Client: The target is a PAAR repeat-containing protein from the Burkholderia cepacia complex: MKRPICVGDATTHGGVVKTASSTFDLDGRKVALLHDVVSCPEHGDNPIMECGEGYSEGGRKWVVHRCRTRCGSQVIASSTGMKIA

The starting nanobody, numbered sequentially, is: QVQLQQSGGGLVQAGGSLRLSCAASGRTLDGYLVGWFRQAPGKEREFVGGILWSVGATTYADSVRGRFTISRDDAKATVYLQMNSLKPEDTAVYYCATQSSKRLTLDPEGNWIWGQGTQVTVSS

Folding the sequences together gives this model.
Amino acid sequence: MKRPICVGDATTHGGVVKTASSTFDLDGRKVALLHDVVSCPEHGDNPIMECGEGYSEGGRKWVVHRCRTRCGSQVIASSTGMKIA
Amino acid sequence: QVQLQQSGGGLVQAGGSLRLSCAASGRTLDGYLVGWFRQAPGKEREFVGGILWSVGATTYADSVRGRFTISRDDAKATVYLQMNSLKPEDTAVYYCATQSSKRLTLDPEGNWIWGQGTQVTVSS
């Protein structure tokens, strides 16, 4: 399973994940689902357009590391995901 | 085959705390959802909260959010339910459960494997 994305995670365009619609908390932050919103300094707020496999909630799948947003950015999971060296 | 052995429970006064334990054997929990359910007399079994084992992400029913905490001990393959600020309406038989497959959903109609249950009674 790829690392899940939570509210507050960064994008490759310098934005952050603004919304997370799931009921699951990971380290005090909600896990994002497909179509949750990121900010973008270049393009404004826009939705996440990709999701992972495996887990869903209410028909919406979890967003995982490097899923793309409408503006072309990718969401980046924190370095402390499931496996900590 | 996974087996779930529960411990803890009992009688407590309102406002008190209890910790339930559920130890798994016969299968790894990695990649599986582990949950807590409860059933009061004459009512349907209801979801209390859950943890996705490999990730550590948790979710809770609204009725217990902020009062109950789920944690795990990987080395002992054990999940815990810490119940604080208990109320008489928390009185129920509590069950731990895990899914028989890695098809991860909160659907109560899923294929759950159940522990034996433990009584929690909260007096006023």
């Amino acid at each position: 399973m790829k690392r899940p994305i939570c509210v507050g995670d960064a994008t490759t365009h310098g934005g952050v994940v603004k919304t997370a619609s799931s009921t699951f908390d990971l380290d005090g932050r909600k896990v994002a689902l497909l179509h949750d919103v990121v900010s973008c300094p270049e393009h404004g707020d826009n939705p996440i357009m990709e999701c992972g496999e495996g887990y869903s909630e209410g028909g919406r799948k979890w967003v995982v590391h490097r899923c793309r947003t409408r503006c072309g950015s990718q969401v980046i999971a924190s370095s402390t995901g499931m496996k900590i060296a | 085959q996974v087996q779930l052995q529960q411990s803890g429970g009992g009688l407590v006064q309102a406002g008190g705390s209890l910790r339930l334990s559920c130890a798994a054997s016969g299968r790894t929990l990695d990649g599986y959802l582990v949950g807590w359910f409860r059933q009061a007399p004459g009512k349907e079994r209801e979801f209390v909260g859950g943890i996705l084992w490999s990730v550590g992400a948790t979710t809770y029913a609204d009725s217990v959010r902020g009062r109950f905490t789920i944690s795990r001990d990987d080395a002992k393959a054990t999940v815990y339910l810490q119940m604080n600020s208990l109320k008489p309406e928390d009185t129920a038989v509590y069950y731990c459960a895990t899914q028989s497959s890695k098809r991860l959903t909160l659907d109560p109609e899923g294929n759950w494997i159940w522990g034996q249950g433990t009584q929690v009674t909260v007096s006023s």

Consultant: All structures and outcomes here come from prediction, and no affinity is measured.

Client: How does A57R in the nanobody's CDR2 fare?

Consultant: It scores far below the starting design, our reference. Ala57 rests against target Phe24 and Leu26, whereas the mutant has no reliable placement. A long, charged arginine probably cannot fit that hydrophobic spot.

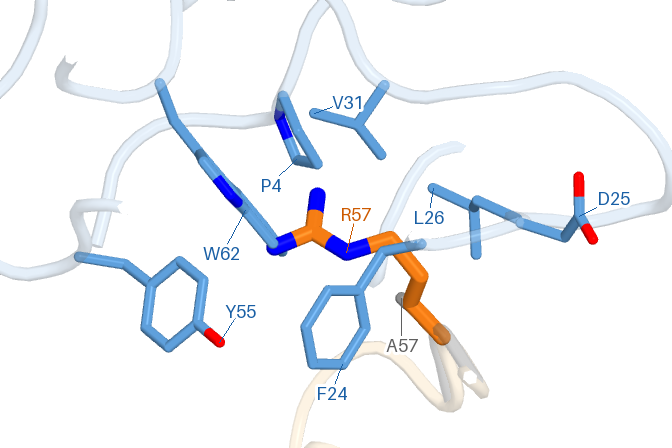
A57R overlaid on the reference pose near target Phe24 and Leu26, with the old side chain gray, the new one orange and target residues blue. Throughout, dashed lines are the polar contacts of just the one model drawn; the description keeps to bonds found in a majority of the models.

Client: What about A57T/T58L?

Consultant: The calculation strongly disfavors it, and the binding mode becomes uncertain. Binder Thr58 normally makes a backbone-to-backbone hydrogen bond with target Asp25. Leucine could in principle keep that, so crowding at 57 is plausible, but the mutations are not separated.

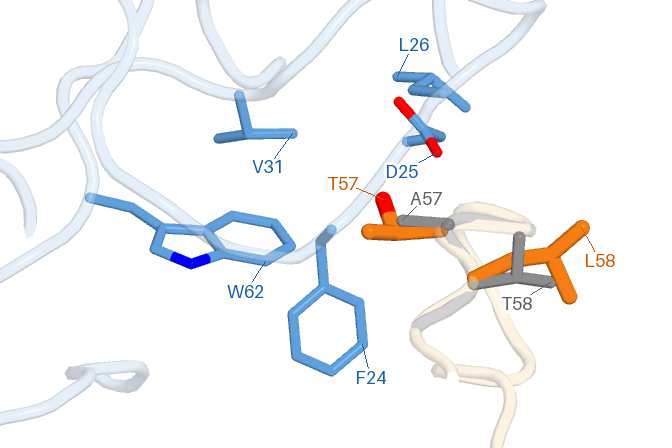
A57T/T58L overlaid on the reference pose beside target Phe24, Asp25 and Leu26.

Client: And S54D, also in CDR2?

Consultant: It ranks better and becomes the reference. Ser54 grazes target Met82, while aspartate lies loosely near target Met1, Tyr55 and Lys83, and binder Gly31 gains a backbone hydrogen bond to that tyrosine. Negative charge may suit the nearby lysine, though no salt bridge appears.

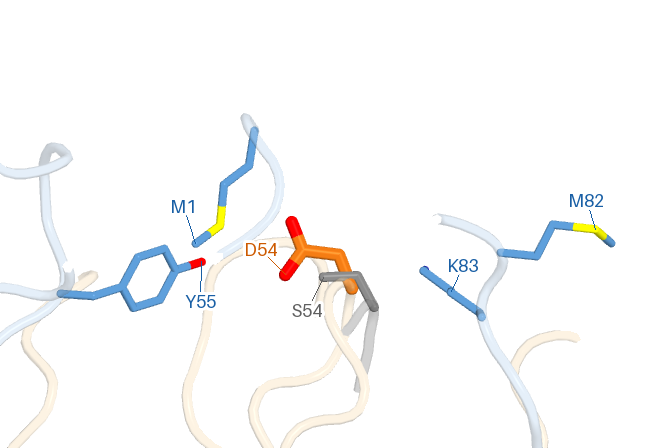
S54D with target Met1, Tyr55, Met82 and Lys83.

Client: What does L52F do?

Consultant: This mutant scores below the reference. Leu52 in CDR2 nestles against target Tyr55 and Trp62, but phenylalanine yields no dependable complex. Its rigid ring may be too bulky there.

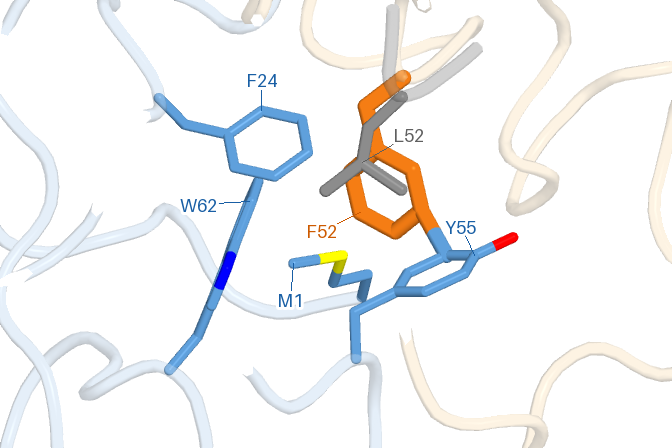
L52F near target Phe24, Tyr55 and Trp62.

Client: How about G56H in the same loop?

Consultant: It is disfavored. Gly56 brushes target Asp25 and Leu26, and histidine adds only glancing contact with target Met82 and Lys83. The loop may need glycine's flexibility, but the contacts give no clear explanation.

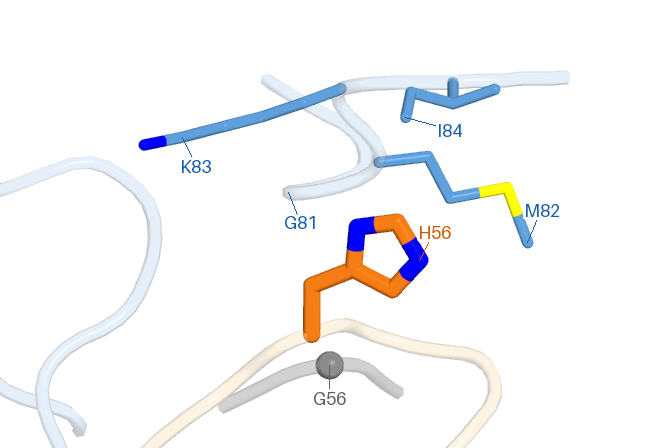
G56H beside target Met82 and Lys83.

Client: And G50L?

Consultant: It ranks worse. Gly50 in CDR2 only skims target Phe24, and with leucine the complex is no longer modelled convincingly. There may be no room for a side chain beside that ring.

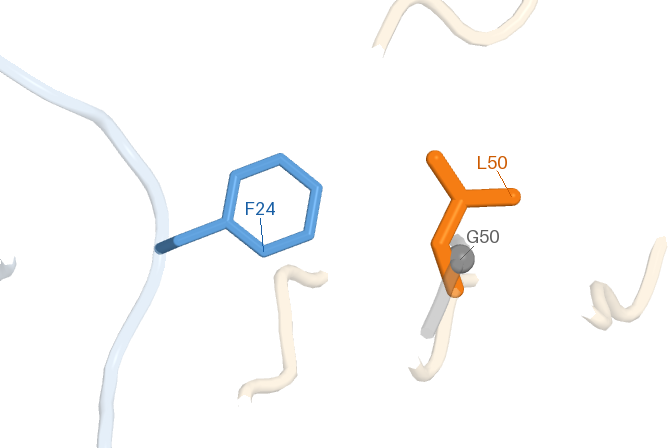
G50L next to target Phe24.

Client: Back at position 52, what happens with L52Q?

Consultant: The score falls far below the reference, with no trustworthy pose. Glutamine puts a polar amide where leucine meets target Tyr55 and Trp62, probably a poor match for those aromatic surfaces.

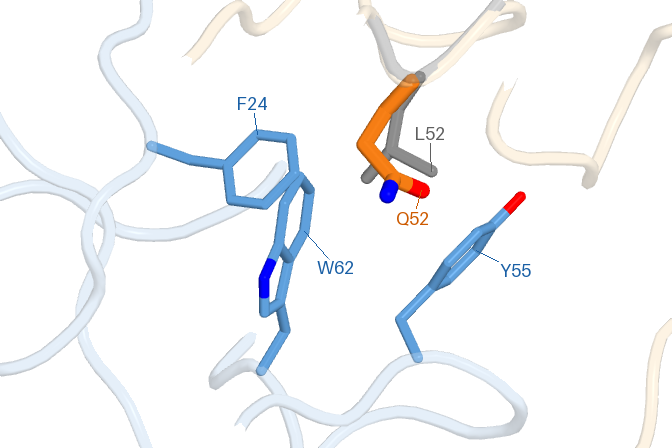
L52Q overlaid on the reference pose near target Tyr55 and Trp62.

Client: And L52D?

Consultant: It too is strongly disfavored and cannot be placed reliably. Burying a carboxylate among the same target rings would mean shedding water with little in return.

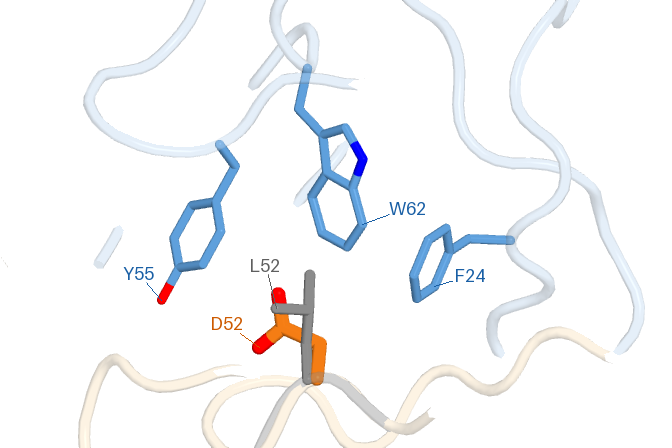
L52D overlaid on the reference pose near target Tyr55 and Trp62.

Client: What about A57S?

Consultant: It ranks far worse, without a credible pose. In this reference, Ala57 touches target Phe24, Leu26 and Trp62. Serine adds only a hydroxyl, so together with the arginine and threonine mutants, this suggests a site that needs something both small and nonpolar.

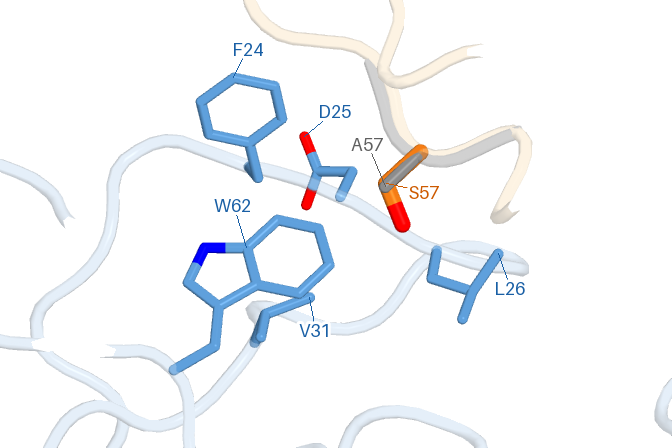
A57S overlaid on the reference pose near target Phe24, Leu26 and Trp62.

Client: In CDR3, how does K102G do?

Consultant: It scores above the reference and replaces it. Either residue merely grazes target Gly54, but binder Leu104 now contacts that glycine and gains a backbone hydrogen bond with target Ser56. Binder Asp54 also meets target Met1. The binder's Gly31 hydrogen bond goes, as do its Leu33 contact with target Phe24 and Val55 contact with target Leu26. Glycine may let CDR3 settle closer.

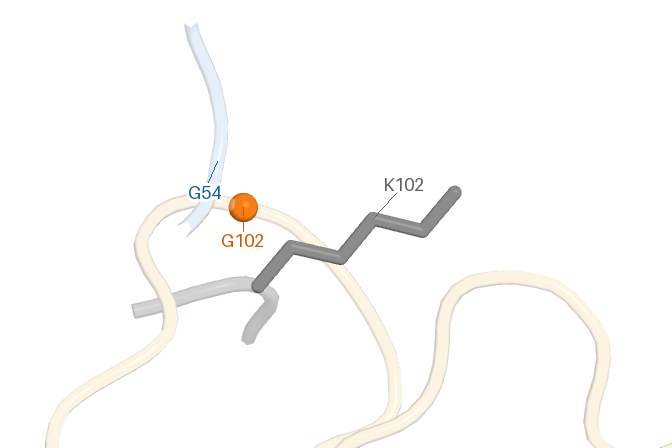
K102G beside target Gly54.

Client: What does G50S give?

Consultant: A score far below the reference. Serine skims target Phe24 just as glycine does, and binder Val55 regains target Leu26, so the contacts do not explain the drop. As with leucine, space may be the problem.

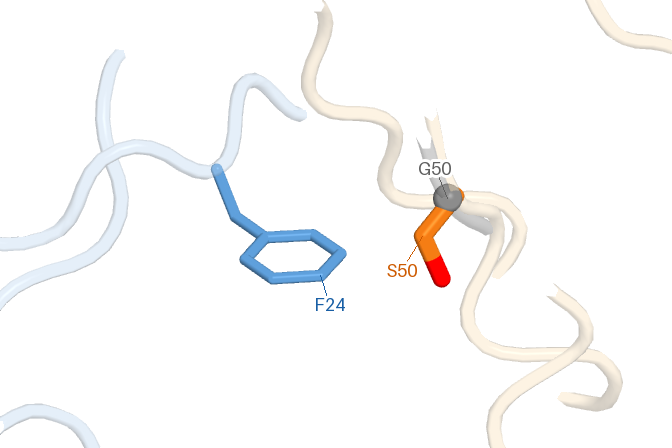
G50S next to target Phe24.

Client: And T59S/L104F?

Consultant: The pair ranks worse. In CDR2, Ser59 preserves threonine's contacts with target Thr23 and Phe24. In CDR3, Phe104 keeps target Tyr55 and Ser56 but loses leucine's packing and backbone hydrogen bond with target Gly54. That loss may matter, though neither mutation is isolated.

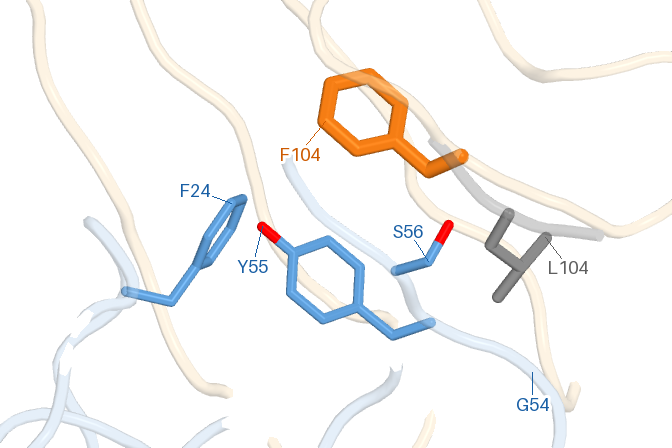
L104F near target Gly54, Tyr55 and Ser56.

Client: How does L106F fare in CDR3?

Consultant: The calculation disfavors it. Leu106 touches both target Phe24 and Tyr55, while phenylalanine keeps only Phe24. Other binder residues gain hydrophobic contacts, but leucine's shape seems to span the two rings better.

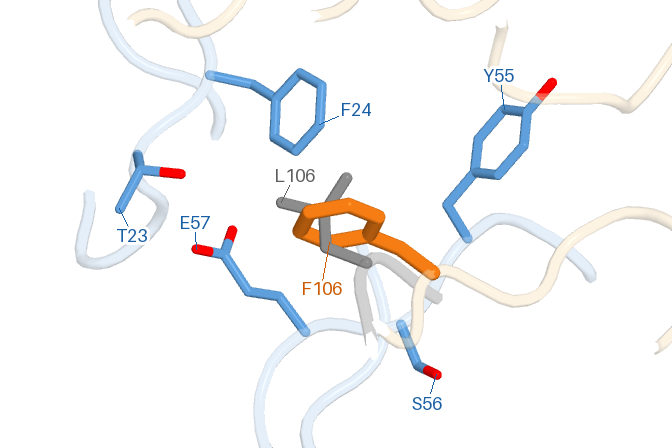
L106F with target Phe24 and Tyr55.

Client: What about L52V?

Consultant: It scores below the reference. Valine retains leucine's current partners, target Phe24, Tyr55 and Trp62, yet binder Leu104 loses its packing with target Gly54 and its hydrogen bond with target Ser56. The shorter side chain may seat the binder differently.

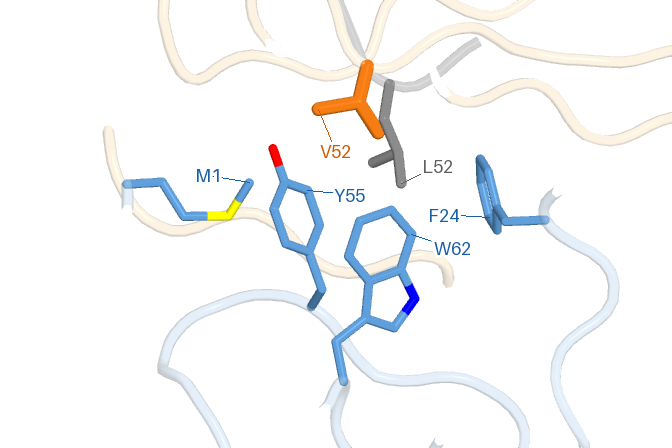
L52V among target Phe24, Tyr55 and Trp62.

Client: And T105I/L106F?

Consultant: This mutant ranks worse. Thr105 lightly touches target Tyr55 and Ser56, and isoleucine brushes only the serine. Phe106 now just grazes target Thr23, Phe24 and Glu57. Since L106F is disfavored alone, isoleucine's own effect is unclear.

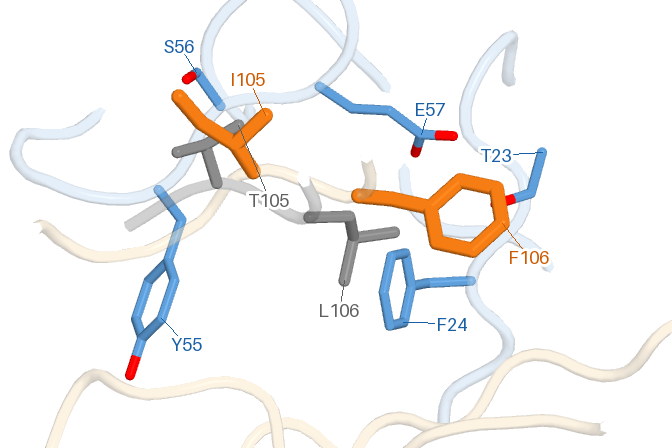
T105I/L106F near target Phe24, Tyr55, Ser56 and Glu57.

Client: What happens with G31D/S101A?

Consultant: It is favored and becomes the reference. Neither original residue has a steady target contact, nor does Ala101 in CDR3, but Asp31 in CDR1 forms a salt bridge with target Lys2. Binder Thr105 and Asp107 gain hydrogen bonds to the target backbone at Ser56 and Gly58, respectively, and Asp107 meets target Glu57, while binder Asp54 leaves target Met1. The salt bridge is a plausible contributor, but credit belongs to the pair.

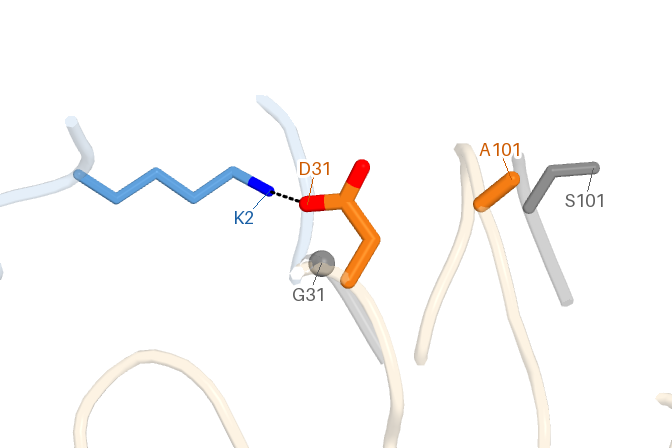
G31D/S101A with target Lys2.

Client: How about R103E in CDR3?

Consultant: It scores below the reference. Arginine only brushes target Gly54. Glutamate hydrogen-bonds to target Ser56 and touches target Lys61, but approaches the target's negative Glu53, and binder Thr105 and Asp107 lose their recent contacts. Repulsion and those losses probably outweigh the gains.

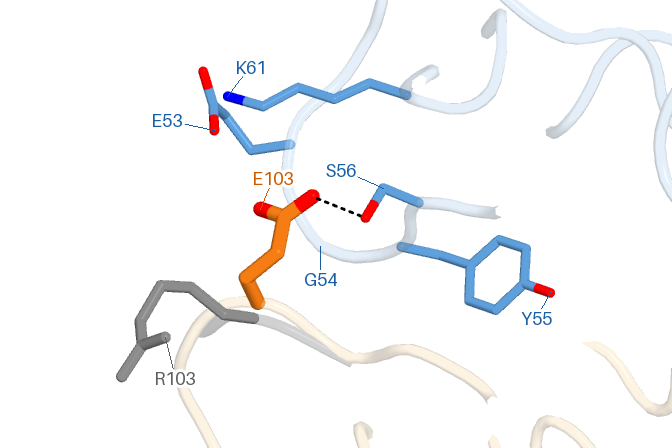
R103E near target Glu53, Ser56 and Lys61.

Client: And Q99R?

Consultant: It ranks worse. Neither side chain at this CDR3 position steadily touches the target, yet the pose shifts. Binder residues 101 and 102 gain contacts with target Tyr55 and Ser56, but the salt bridge to target Lys2 goes and binder Thr59 loosens its hold on target Thr23. The effect appears indirect.

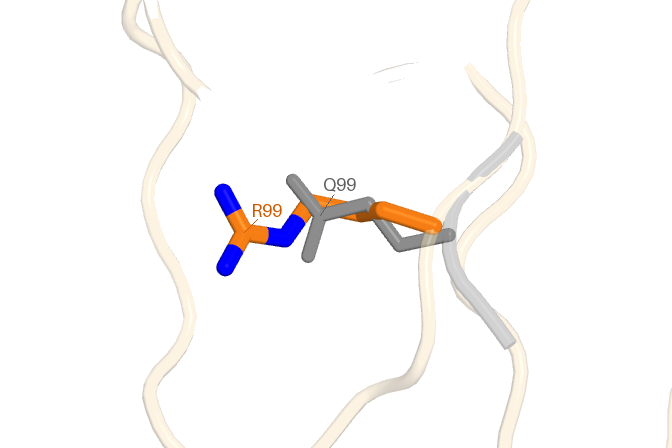
Q99R with the old binder overlaid on the new pose and no target residue close enough to draw.

Client: What does T59G/D107H do?

Consultant: It is strongly disfavored, leaving no reliable pose. In the reference, Thr59 hydrogen-bonds to target Thr23 and leans on target Phe24, while Asp107 hydrogen-bonds to the target backbone at Gly58 and Gly59. Both anchors change together, so neither alone can be blamed.

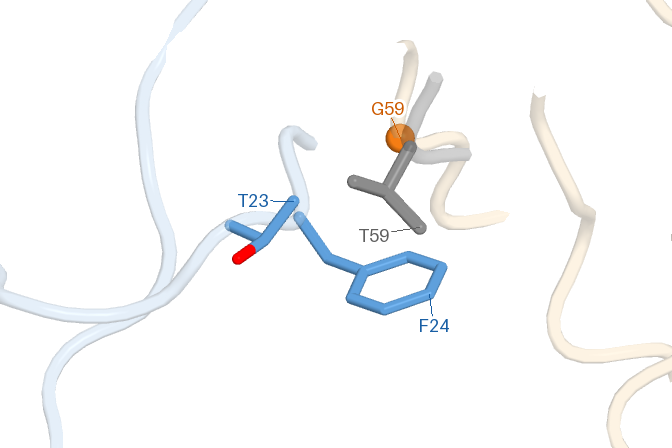
T59G beside target Thr23 and Phe24.

Client: Which design ranks best overall?

Consultant: The one carrying G31D/S54D/S101A/K102G, which scores far above the start and has a confidently predicted interface: QVQLQQSGGGLVQAGGSLRLSCAASGRTLDDYLVGWFRQAPGKEREFVGGILWDVGATTYADSVRGRFTISRDDAKATVYLQMNSLKPEDTAVYYCATQSAGRLTLDPEGNWIWGQGTQVTVSS

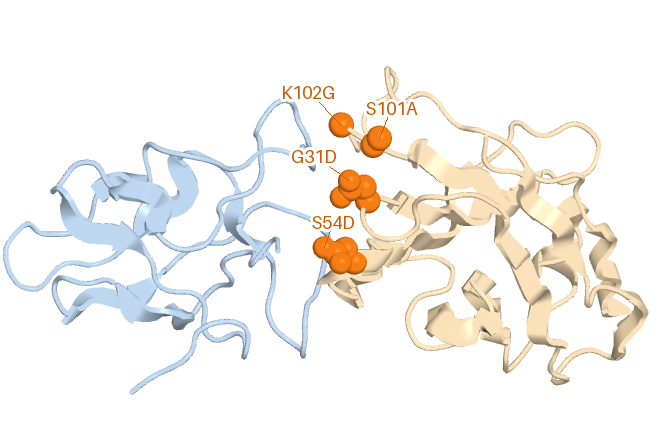
The final complex, with the target pale blue, the binder pale orange and side chains that differ from the start as orange spheres.

Client: So what does this target want from a binder?

Consultant: The predictions favor closely fitted nonpolar side chains against target Phe24, Leu26, Tyr55 and Trp62. On the binder, that means leucine at 52, 104 and 106 and alanine at 57, with Val55 covering target Pro4 and Trp62. Glycine is preferred at binder positions 50, 56 and 102.

Around that core, they favor hydrogen bonds: binder Thr58 and a hydroxyl side chain at 59 along target Thr23 to Asp25, and binder Leu104, Thr105 and Asp107 along the target backbone from Gly54 to Gly59. Aspartate is favored at binder position 54 and, together with Ala101, at 31, where it meets target Lys2.

The calculations argue against polar or charged side chains at binder positions 52 and 57, valine at 52, phenylalanine at 52 or 106, arginine at 99, and glutamate at 103 near target Glu53.